# Side-chain swaps in a nanobody against a SnoaL-like protein

Target, a SnoaL-like domain-containing protein from Nocardiaceae: MSEITHADVVYGVQTAIAMYTQALDTGRTDDIVATFGAEATSEIDGVGTFQGHDALQEVYAGMVPTAPQRHLVGNIVITSWTAGEAAATSDLVFLLRGENGWAVQLLGRYEDVLVRDGDAWLFRSRKLSLTM

Starting nanobody (VHH): QVQLQESGGGLVQAGGSLRLSCAASGNTSSIFAMGWYRQAPGKEREFVASITVLGYTKYADSVKGRFTISRDNAKNTVYLQMNSLKPEDTAVYYCAVKTLERRNDPNGFGYWGQGTQVTVSS

Predicted structure:
Amino acid sequence: MSEITHADVVYGVQTAIAMYTQALDTGRTDDIVATFGAEATSEIDGVGTFQGHDALQEVYAGMVPTAPQRHLVGNIVITSWTAGEAAATSDLVFLLRGENGWAVQLLGRYEDVLVRDGDAWLFRSRKLSLTM
Amino acid sequence: QVQLQESGGGLVQAGGSLRLSCAASGNTSSIFAMGWYRQAPGKEREFVASITVLGYTKYADSVKGRFTISRDNAKNTVYLQMNSLKPEDTAVYYCAVKTLERRNDPNGFGYWGQGTQVTVSS
């Protein structure tokens, strides 16, 4: 079996980010929580810091969409990595569809640490900072 | 700086429904959260519900399952759908705004509307 490469890490990190993001935008709370390790932390600017699946379930249940929305995440950079752990930063553009069409609501930045669990990469920590 | 105008209050029988609206104007780009508080005669103003620009909603325990907060950010308007109304829901309902600068302040709701009366008869 080949060693884990940088490309494998990039793919795994990007997959975890995409799974989180699509689950959030479709109100699939259990799927959001499943992107986190059991003791992982999510820090959400203006909302709070939450650790462990029970706390994560509660906060993300309060974020179920009531209108069409998109979190678009890009500029994903792996800032450090090993075969078992990676740190990444990325940019967020959040769009909400209102009566007059789609509009950007906010910009933000994620700072993430992920750990490998079998064939998946799971968040150990995810921090969202809003851009002023 | 931010001005708030509530509407939709009125008189309704117990078990009925009302929908409150609150439109924000002025420096609306600074808004992080909009919410509703209420005050019955002789009581302190109490939190009812809020929604942030991230879509995070919070509800007071006394209204969970009966009230729903929603927003139209293009109109800078928040709505409170109030179902299964009870006489103890009778109060003046105030719209409130928390700005982005105060997003991490638990007491950061600093702009308030004039209020709209909701009266629930038994």
């Amino acid at each position: 079996m080949s060693e884990i490469t940088h490309a494998d890490v990039v793919y795994g990190v990007q997959t975890a980010i995409a799974m989180y993001t699509q689950a959030l935008d479709t109100g699939r709370t259990d799927d959001i929580v499943a992107t986190f390790g059991a003791e992982a932390t999510s820090e959400i600017d203006g909302v709070g810091t939450f650790q462990g699946h029970d706390a994560l379930q509660e906060v993300y249940a309060g974020m179920v969409p009531t209108a069409p929305q998109r979190h678009l995440v890009g500029n994903i950079v792996i800032t450090s990595w090993t075969a078992g752990e990676a740190a990444a930063t990325s940019d967020l553009v959040f769009l909400l569809r209102g009566e007059n069409g789609w509009a950007v609501q906010l910009l933000g930045r994620y700072e993430d640490v992920l750990v490998r669990d079998g064939d998946a990469w799971l968040f150990r920590s995810r921090k969202l900072s809003l851009t002023m | 700086q931010v001005q708030l105008q509530e509407s939709g209050g009125g008189l309704v029988q117990a078990g009925g429904s009302l929908r409150l609206s609150c439109a924000a104007s002025g420096n609306t780009s600074s808004i992080f959260a909009m919410g509703w508080y209420r005050q019955a005669p002789g009581k302190e103003r109490e939190f009812v519900a809020s929604i942030t620009v991230l879509g995070y909603t919070k509800y007071a325990d006394s209204v969970k399952g009966r009230f729903t907060i929603s927003r139209d950010n293009a109109k800078n308007t928040v709505y409170l759908q109030m179902n299964s109304l009870k006489p103890e829901d009778t109060a003046v309902y105030y719209c409130a705004v928390k700005t982005l600068e105060r997003r991490n302040d638990p007491n950061g709701f600093g702009y308030w509307g004039q209020g709209t009366q909701v009266t629930v008869s038994s």

The target site combined hydrophobic strand residues (including Val47, Leu106 and Leu130), a helix (Val59, Gly62, Met63) and loops bearing Asp45, Gly46 and Met132. Numbering is sequential along each chain, not by antibody convention.

All structures and binding effects were computed, not measured, and may be mistaken. Each variant was compared with the parent sequence, the best design up to that point.

## Phe32Arg and Leu54Met

Phe32 in CDR1 lay against target Gly46 and Leu130, and Leu54 in CDR2 against target Leu106 and Leu128. The variant underperformed severely in silico. No reliable complex emerged; a charge beside nonpolar surface may have been costly, but neither swap was isolated.

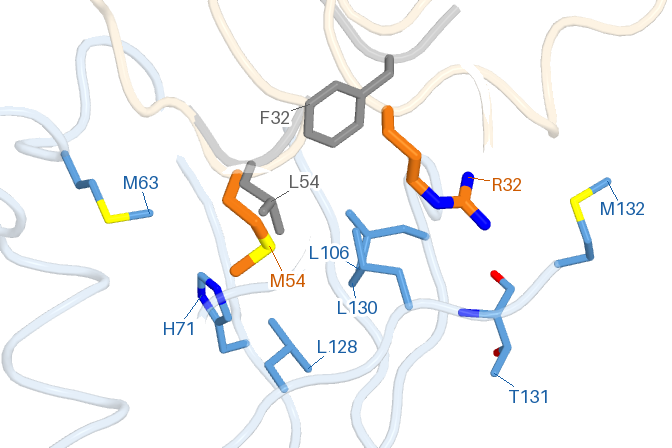
Phe32Arg and Leu54Met near target Leu106, Leu128 and Leu130, with old side chains gray, new ones orange and target residues blue. Dashes in these pictures mark polar contacts in a single prediction; some don't hold up in repeat predictions, and the text doesn't count them.

## Phe32Tyr

This swap added a hydroxyl to the ring contacting target Gly46 and Leu130. The calculation disfavored it. Tyr32 kept both contacts and hydrogen-bonded to the target Asp45 backbone, perhaps without repaying the cost of stripping water from the hydroxyl.

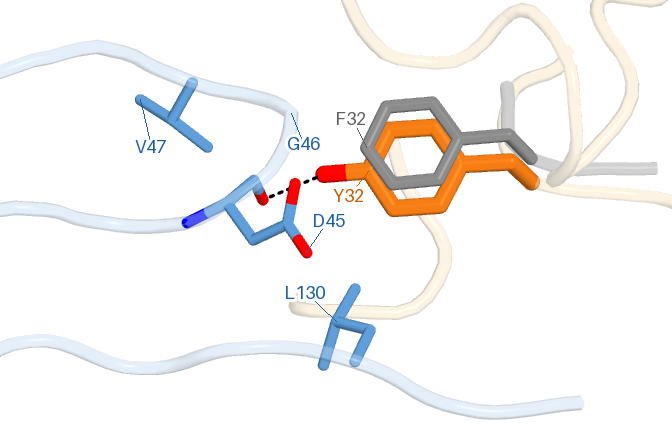
Phe32Tyr with target Asp45, Gly46 and Leu130.

## Phe32Val and Thr57Ile

Phe32 covered target Gly46 and Leu130, while Thr57 in CDR2 hydrogen-bonded to the target Gly62 backbone. The pair was strongly disfavored. Val32 only grazed Leu130, and Ile57 retained just the main-chain bond. Valine was probably too short to replace the ring, although either swap could have contributed.

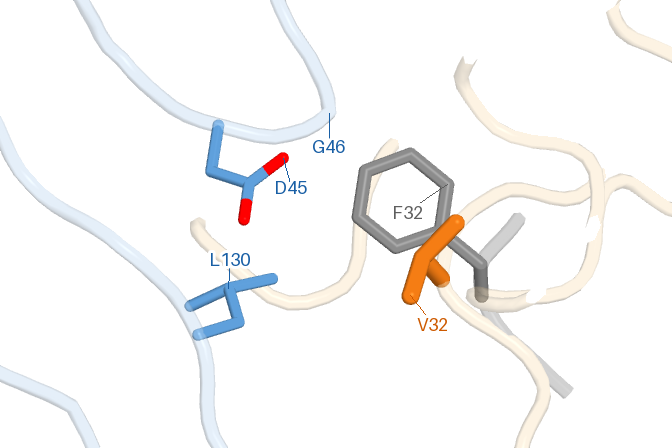
Phe32Val with target Asp45, Gly46 and Leu130.

## Gly55Val and Arg103Asp

Gly55 in CDR2 brushed target Gly62 and Met63; Arg103 in CDR3 formed a salt bridge with target Asp45. In silico, this variant fell far below the parent sequence. It could not be placed confidently, plausibly because one acid now faced another, though valine may also have crowded CDR2.

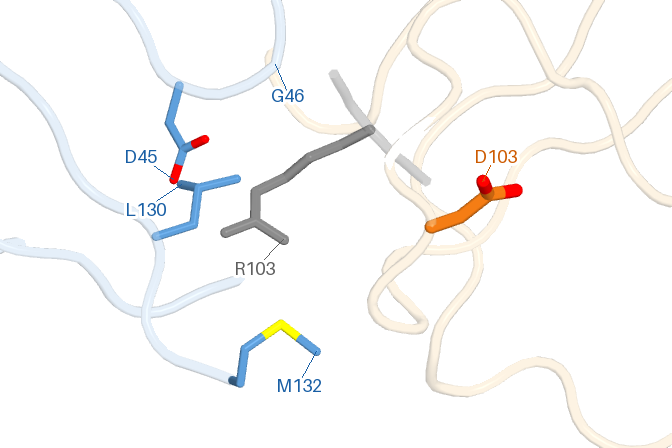
Arg103Asp, overlaid on the parent's pose, near target Asp45 and Gly46.

## Gly55Lys and Leu100Arg

Gly55 lightly touched the target helix, and Leu100 in CDR3 rested on target Leu130 and Met132. The variant underperformed in silico. Lys55 reached target Phe94 and Leu96, but Arg100 kept only Met132. Both swaps brought charge to hydrophobic surface, a likely penalty.

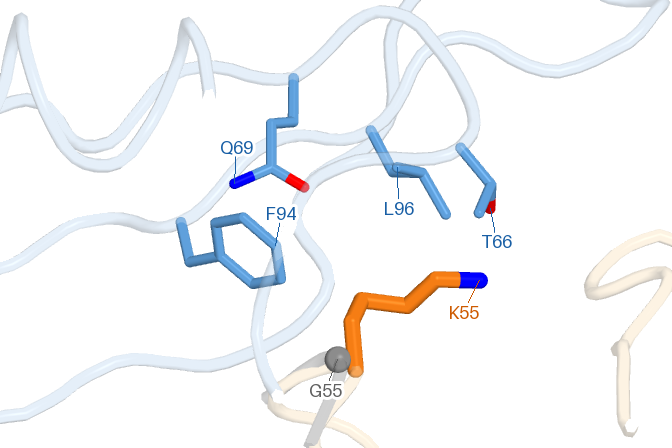
Gly55Lys with target Phe94 and Leu96.

## Phe32Leu and Arg103Phe

Phe32 met target Gly46 and Leu130, and Arg103 paired with target Asp45. The calculation heavily disfavored the swaps. No dependable pose was found; losing the ring at 32, the charge at 103, or both could explain this.

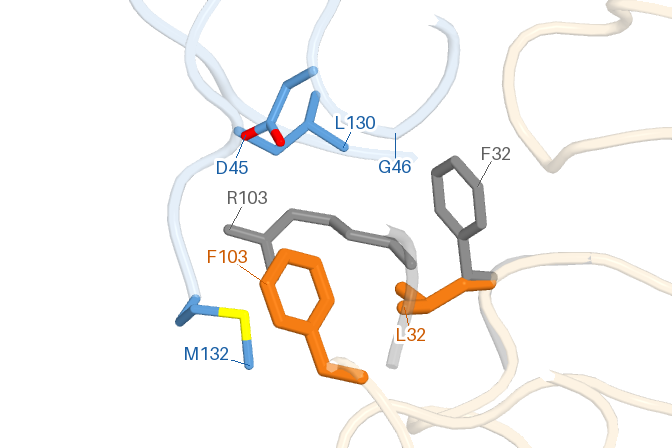
Phe32Leu and Arg103Phe, overlaid on the parent's pose, near target Asp45, Gly46 and Leu130.

## Ser29Asp and Thr57Ile

Ser29 in CDR1 had no stable target contact, whereas Thr57 bonded to the target Gly62 backbone. This variant outperformed the parent sequence in silico, and both swaps were carried forward. Asp29 made no persistent contact and Ile57 kept only the main-chain bond, so the contacts did not explain the gain. The result did suggest that Phe32Val had driven the earlier loss alongside Thr57Ile.

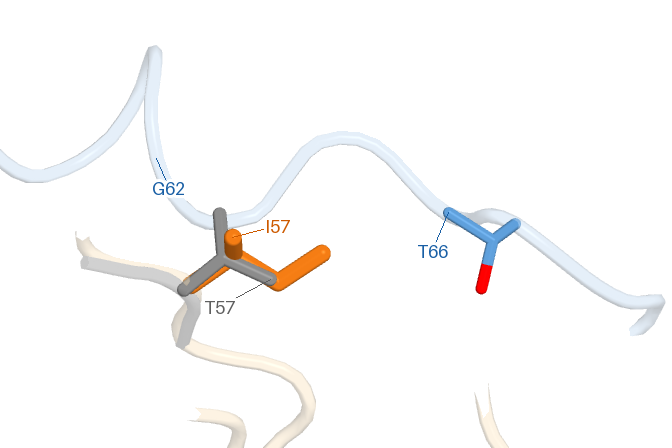
Thr57Ile with target Gly62 and Thr66.

## Leu54Ile

In the new parent sequence, Leu54 leaned on target Leu106. The swap was essentially neutral in silico and was not kept. Ile54 touched target Ile44, Leu106 and Leu130, showing that wider contact need not improve predicted binding.

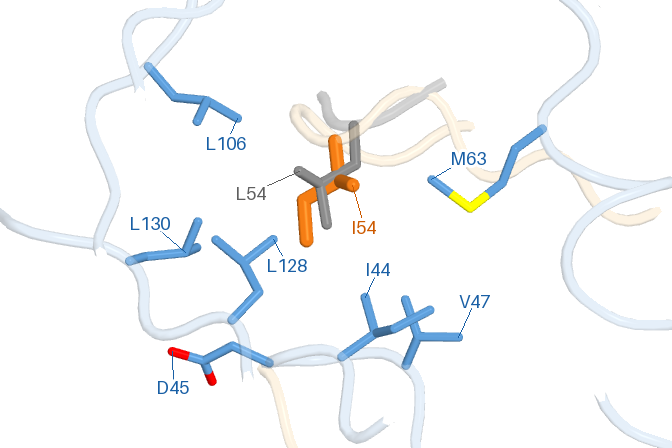
Leu54Ile with target Ile44, Leu106 and Leu130.

## Leu100Trp and Phe109Trp

Leu100 now only skimmed target Leu130 and Met132, and Phe109, also in CDR3, made no lasting contact. The calculation favored the variant, which became the parent sequence. Trp100 spread across target Leu106, Leu130, Thr131 and Met132, and binder Leu54 also gained Leu130. Trp109 stayed off the interface, so the broad indole at 100 was the likelier cause, though it was not tested alone.

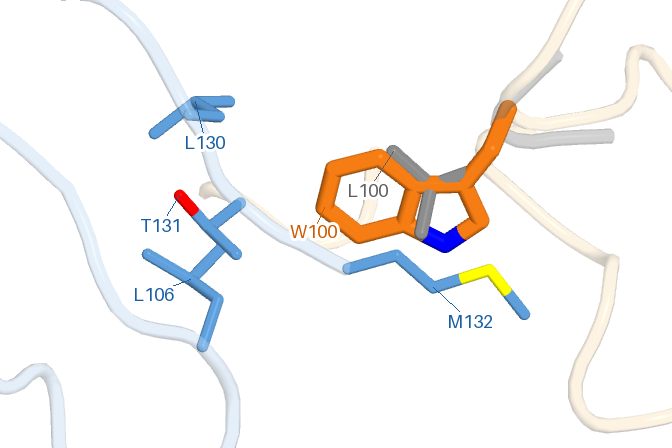
Leu100Trp with target Leu106, Leu130, Thr131 and Met132.

## Tyr56Val and Ile57Gln

Tyr56 in CDR2 nestled among target Val47, Val59, Gly62 and Met63, beside the main-chain bond from Ile57 to Gly62. Together the swaps underperformed in silico. Val56 kept only Val47 and Met63. Gln57 added a hydrogen bond to the target Val64 backbone and binder Asn73 gained packing against target Gln105, but these apparently did not offset the lost ring.

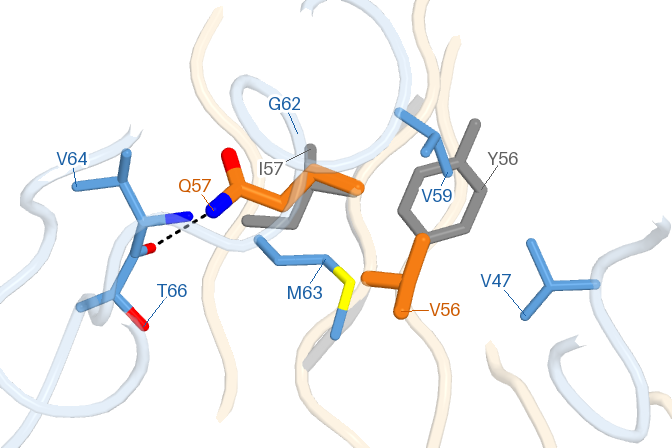
Tyr56Val and Ile57Gln with target Val47, Val59, Gly62, Met63 and Val64.

## Gly55Leu and Arg103His

Gly55 sat at the edge of target Gly62 and Met63, and Arg103 lay along target Asp45 and Gly46. This combination was sharply disfavored by the calculation. No trustworthy pose resulted. Histidine, shorter and mostly uncharged, would replace the salt bridge poorly, and leucine may have strained the glycine position.

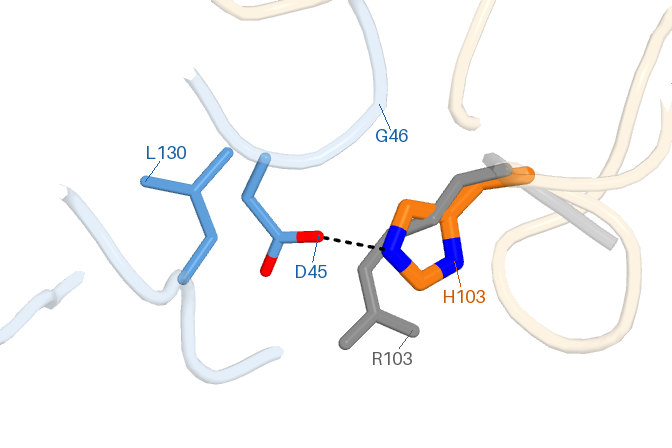
Arg103His with target Asp45, Gly46 and Leu130.

## Asp29Tyr and Phe32Ser

Asp29 by now grazed target Met132, while Phe32 still covered target Gly46 and Leu130. The parent sequence outperformed this variant in silico. Tyr29 remained peripheral and Ser32 lost steady contact; binder Trp100 left target Leu106 while binder Leu54 gained target Met63. The missing phenyl ring was the more probable cause.

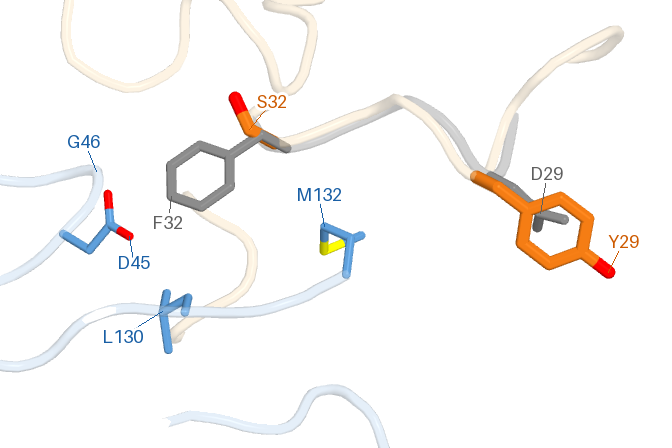
Asp29Tyr and Phe32Ser with target Gly46, Leu130 and Met132.

## Tyr56Lys

Tyr56 spanned target Val47 and the helix residues Val59, Gly62 and Met63. Swapping it alone was strongly disfavored. Lys56 reached the same residues, so the loss probably reflected chemistry: a flexible, charged chain substitutes poorly for a rigid ring on nonpolar surface.

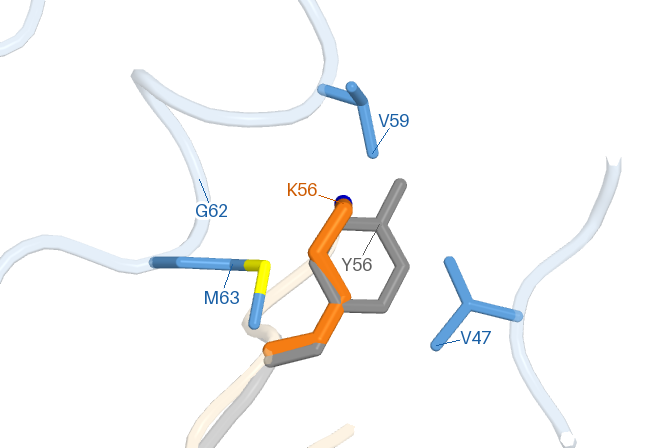
Tyr56Lys with target Val47, Val59, Gly62 and Met63.

## Thr52Asn

Thr52 in CDR2 had no consistent target contact. The calculation favored asparagine, and it entered the parent sequence. Asn52 just reached target Gly46 and Val47. Such light contact explained little, though the amide may have helped shape the loop.

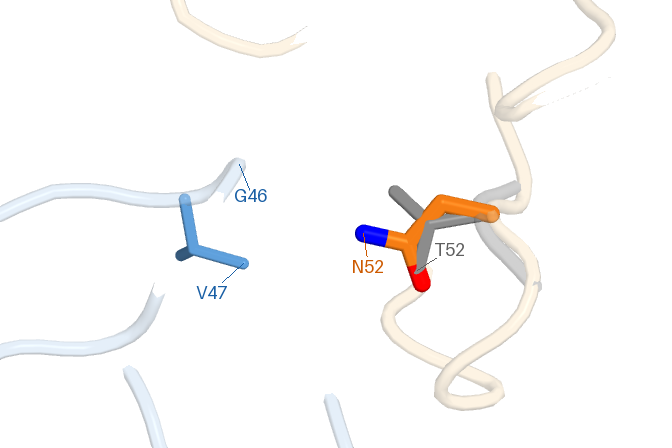
Thr52Asn with target Gly46 and Val47.

## Ser30Asp and Phe32Gly

Ser30 in CDR1 brushed target Met132, and Phe32 rested on target Gly46 and Leu130. The variant underperformed by a wide margin in silico. Neither new residue held a contact. Binder Asn52 gained a hydrogen bond to the Gly46 backbone and binder Leu54 reached target Met63, but removing the ring, and possibly loosening CDR1, seemed to outweigh both.

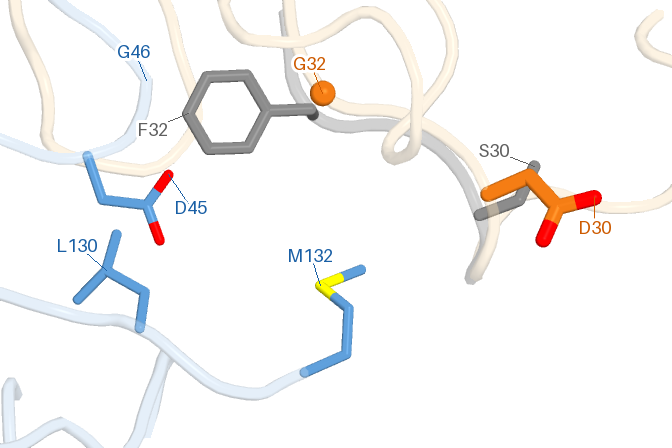
Ser30Asp and Phe32Gly with target Gly46, Leu130 and Met132.

## Asn52Leu and Trp100Glu

Asn52 lightly met target Gly46 and Val47, and Trp100 now covered target Leu130, Thr131 and Met132. The calculation strongly disfavored the pair. Leu52 kept the light contacts, but Glu100 retained only Met132, which binder Phe32 and Val53 also came to touch. A carboxylate probably suited this largely hydrophobic patch badly.

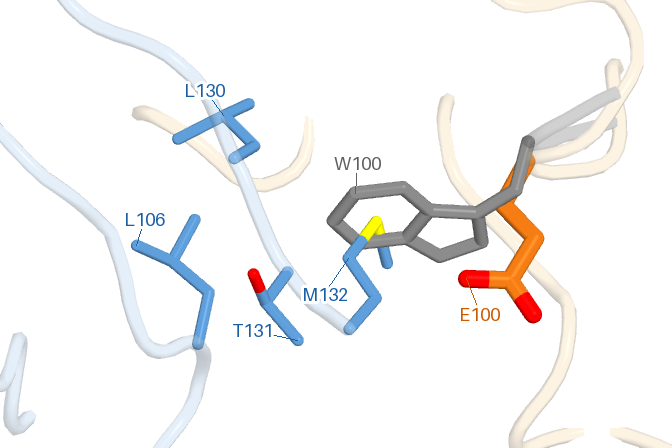
Trp100Glu with target Leu130, Thr131 and Met132.

## Asn52Ser and Trp100Leu

These swaps shortened Asn52, beside target Gly46 and Val47, and restored leucine where Trp100 spanned target Leu130 to Met132. The variant underperformed in silico. Ser52 made no stable contact, Leu100 held only Met132, and binder Leu54 lost Leu130. This was consistent with a need for a large ring at 100, although the serine may have shared responsibility.

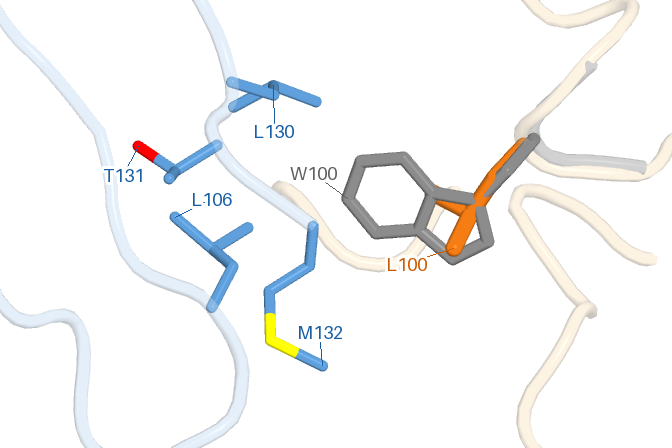
Trp100Leu with target Leu130, Thr131 and Met132.

## Final design

The best design carried Ser29Asp, Thr52Asn, Thr57Ile, Leu100Trp and Phe109Trp. It far outperformed the starting nanobody in silico, and its interface was predicted with confidence.

Final sequence: QVQLQESGGGLVQAGGSLRLSCAASGNTDSIFAMGWYRQAPGKEREFVASINVLGYIKYADSVKGRFTISRDNAKNTVYLQMNSLKPEDTAVYYCAVKTWERRNDPNGWGYWGQGTQVTVSS

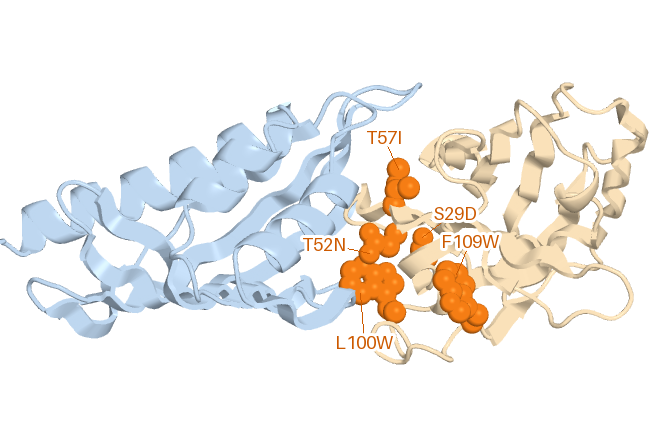
The final complex, with the target pale blue, the binder pale orange and changed side chains as orange spheres.

## What the target wants from a binder

The predictions favored aromatic side chains at three binder positions: Phe32 on target Gly46 and Leu130, Tyr56 between target Val47 and the helix, and Trp100 across target Leu130, Thr131 and Met132. The binder's aliphatic Val53 and Leu54 covered target Leu106, with isoleucine about as acceptable at 54.

Polar contacts completed the modelled interface. Binder Arg103 and Asn104 engaged target Asp45 and Gly46, framework Asn73 hydrogen-bonded to target Gln105, and the Ile57 main chain bonded to target Gly62. Asparagine was favored over threonine at binder position 52.

The calculation disfavored every variant that replaced Phe32, Tyr56 or Trp100, and by a large margin whenever one of them became charged. Variants altering Gly55 or Arg103 also lost, though always with a second swap present. The predictions thus favored keeping the rings and the salt bridge, keeping charge off the hydrophobic patches, and not trading aromatic packing for an extra hydrogen bond.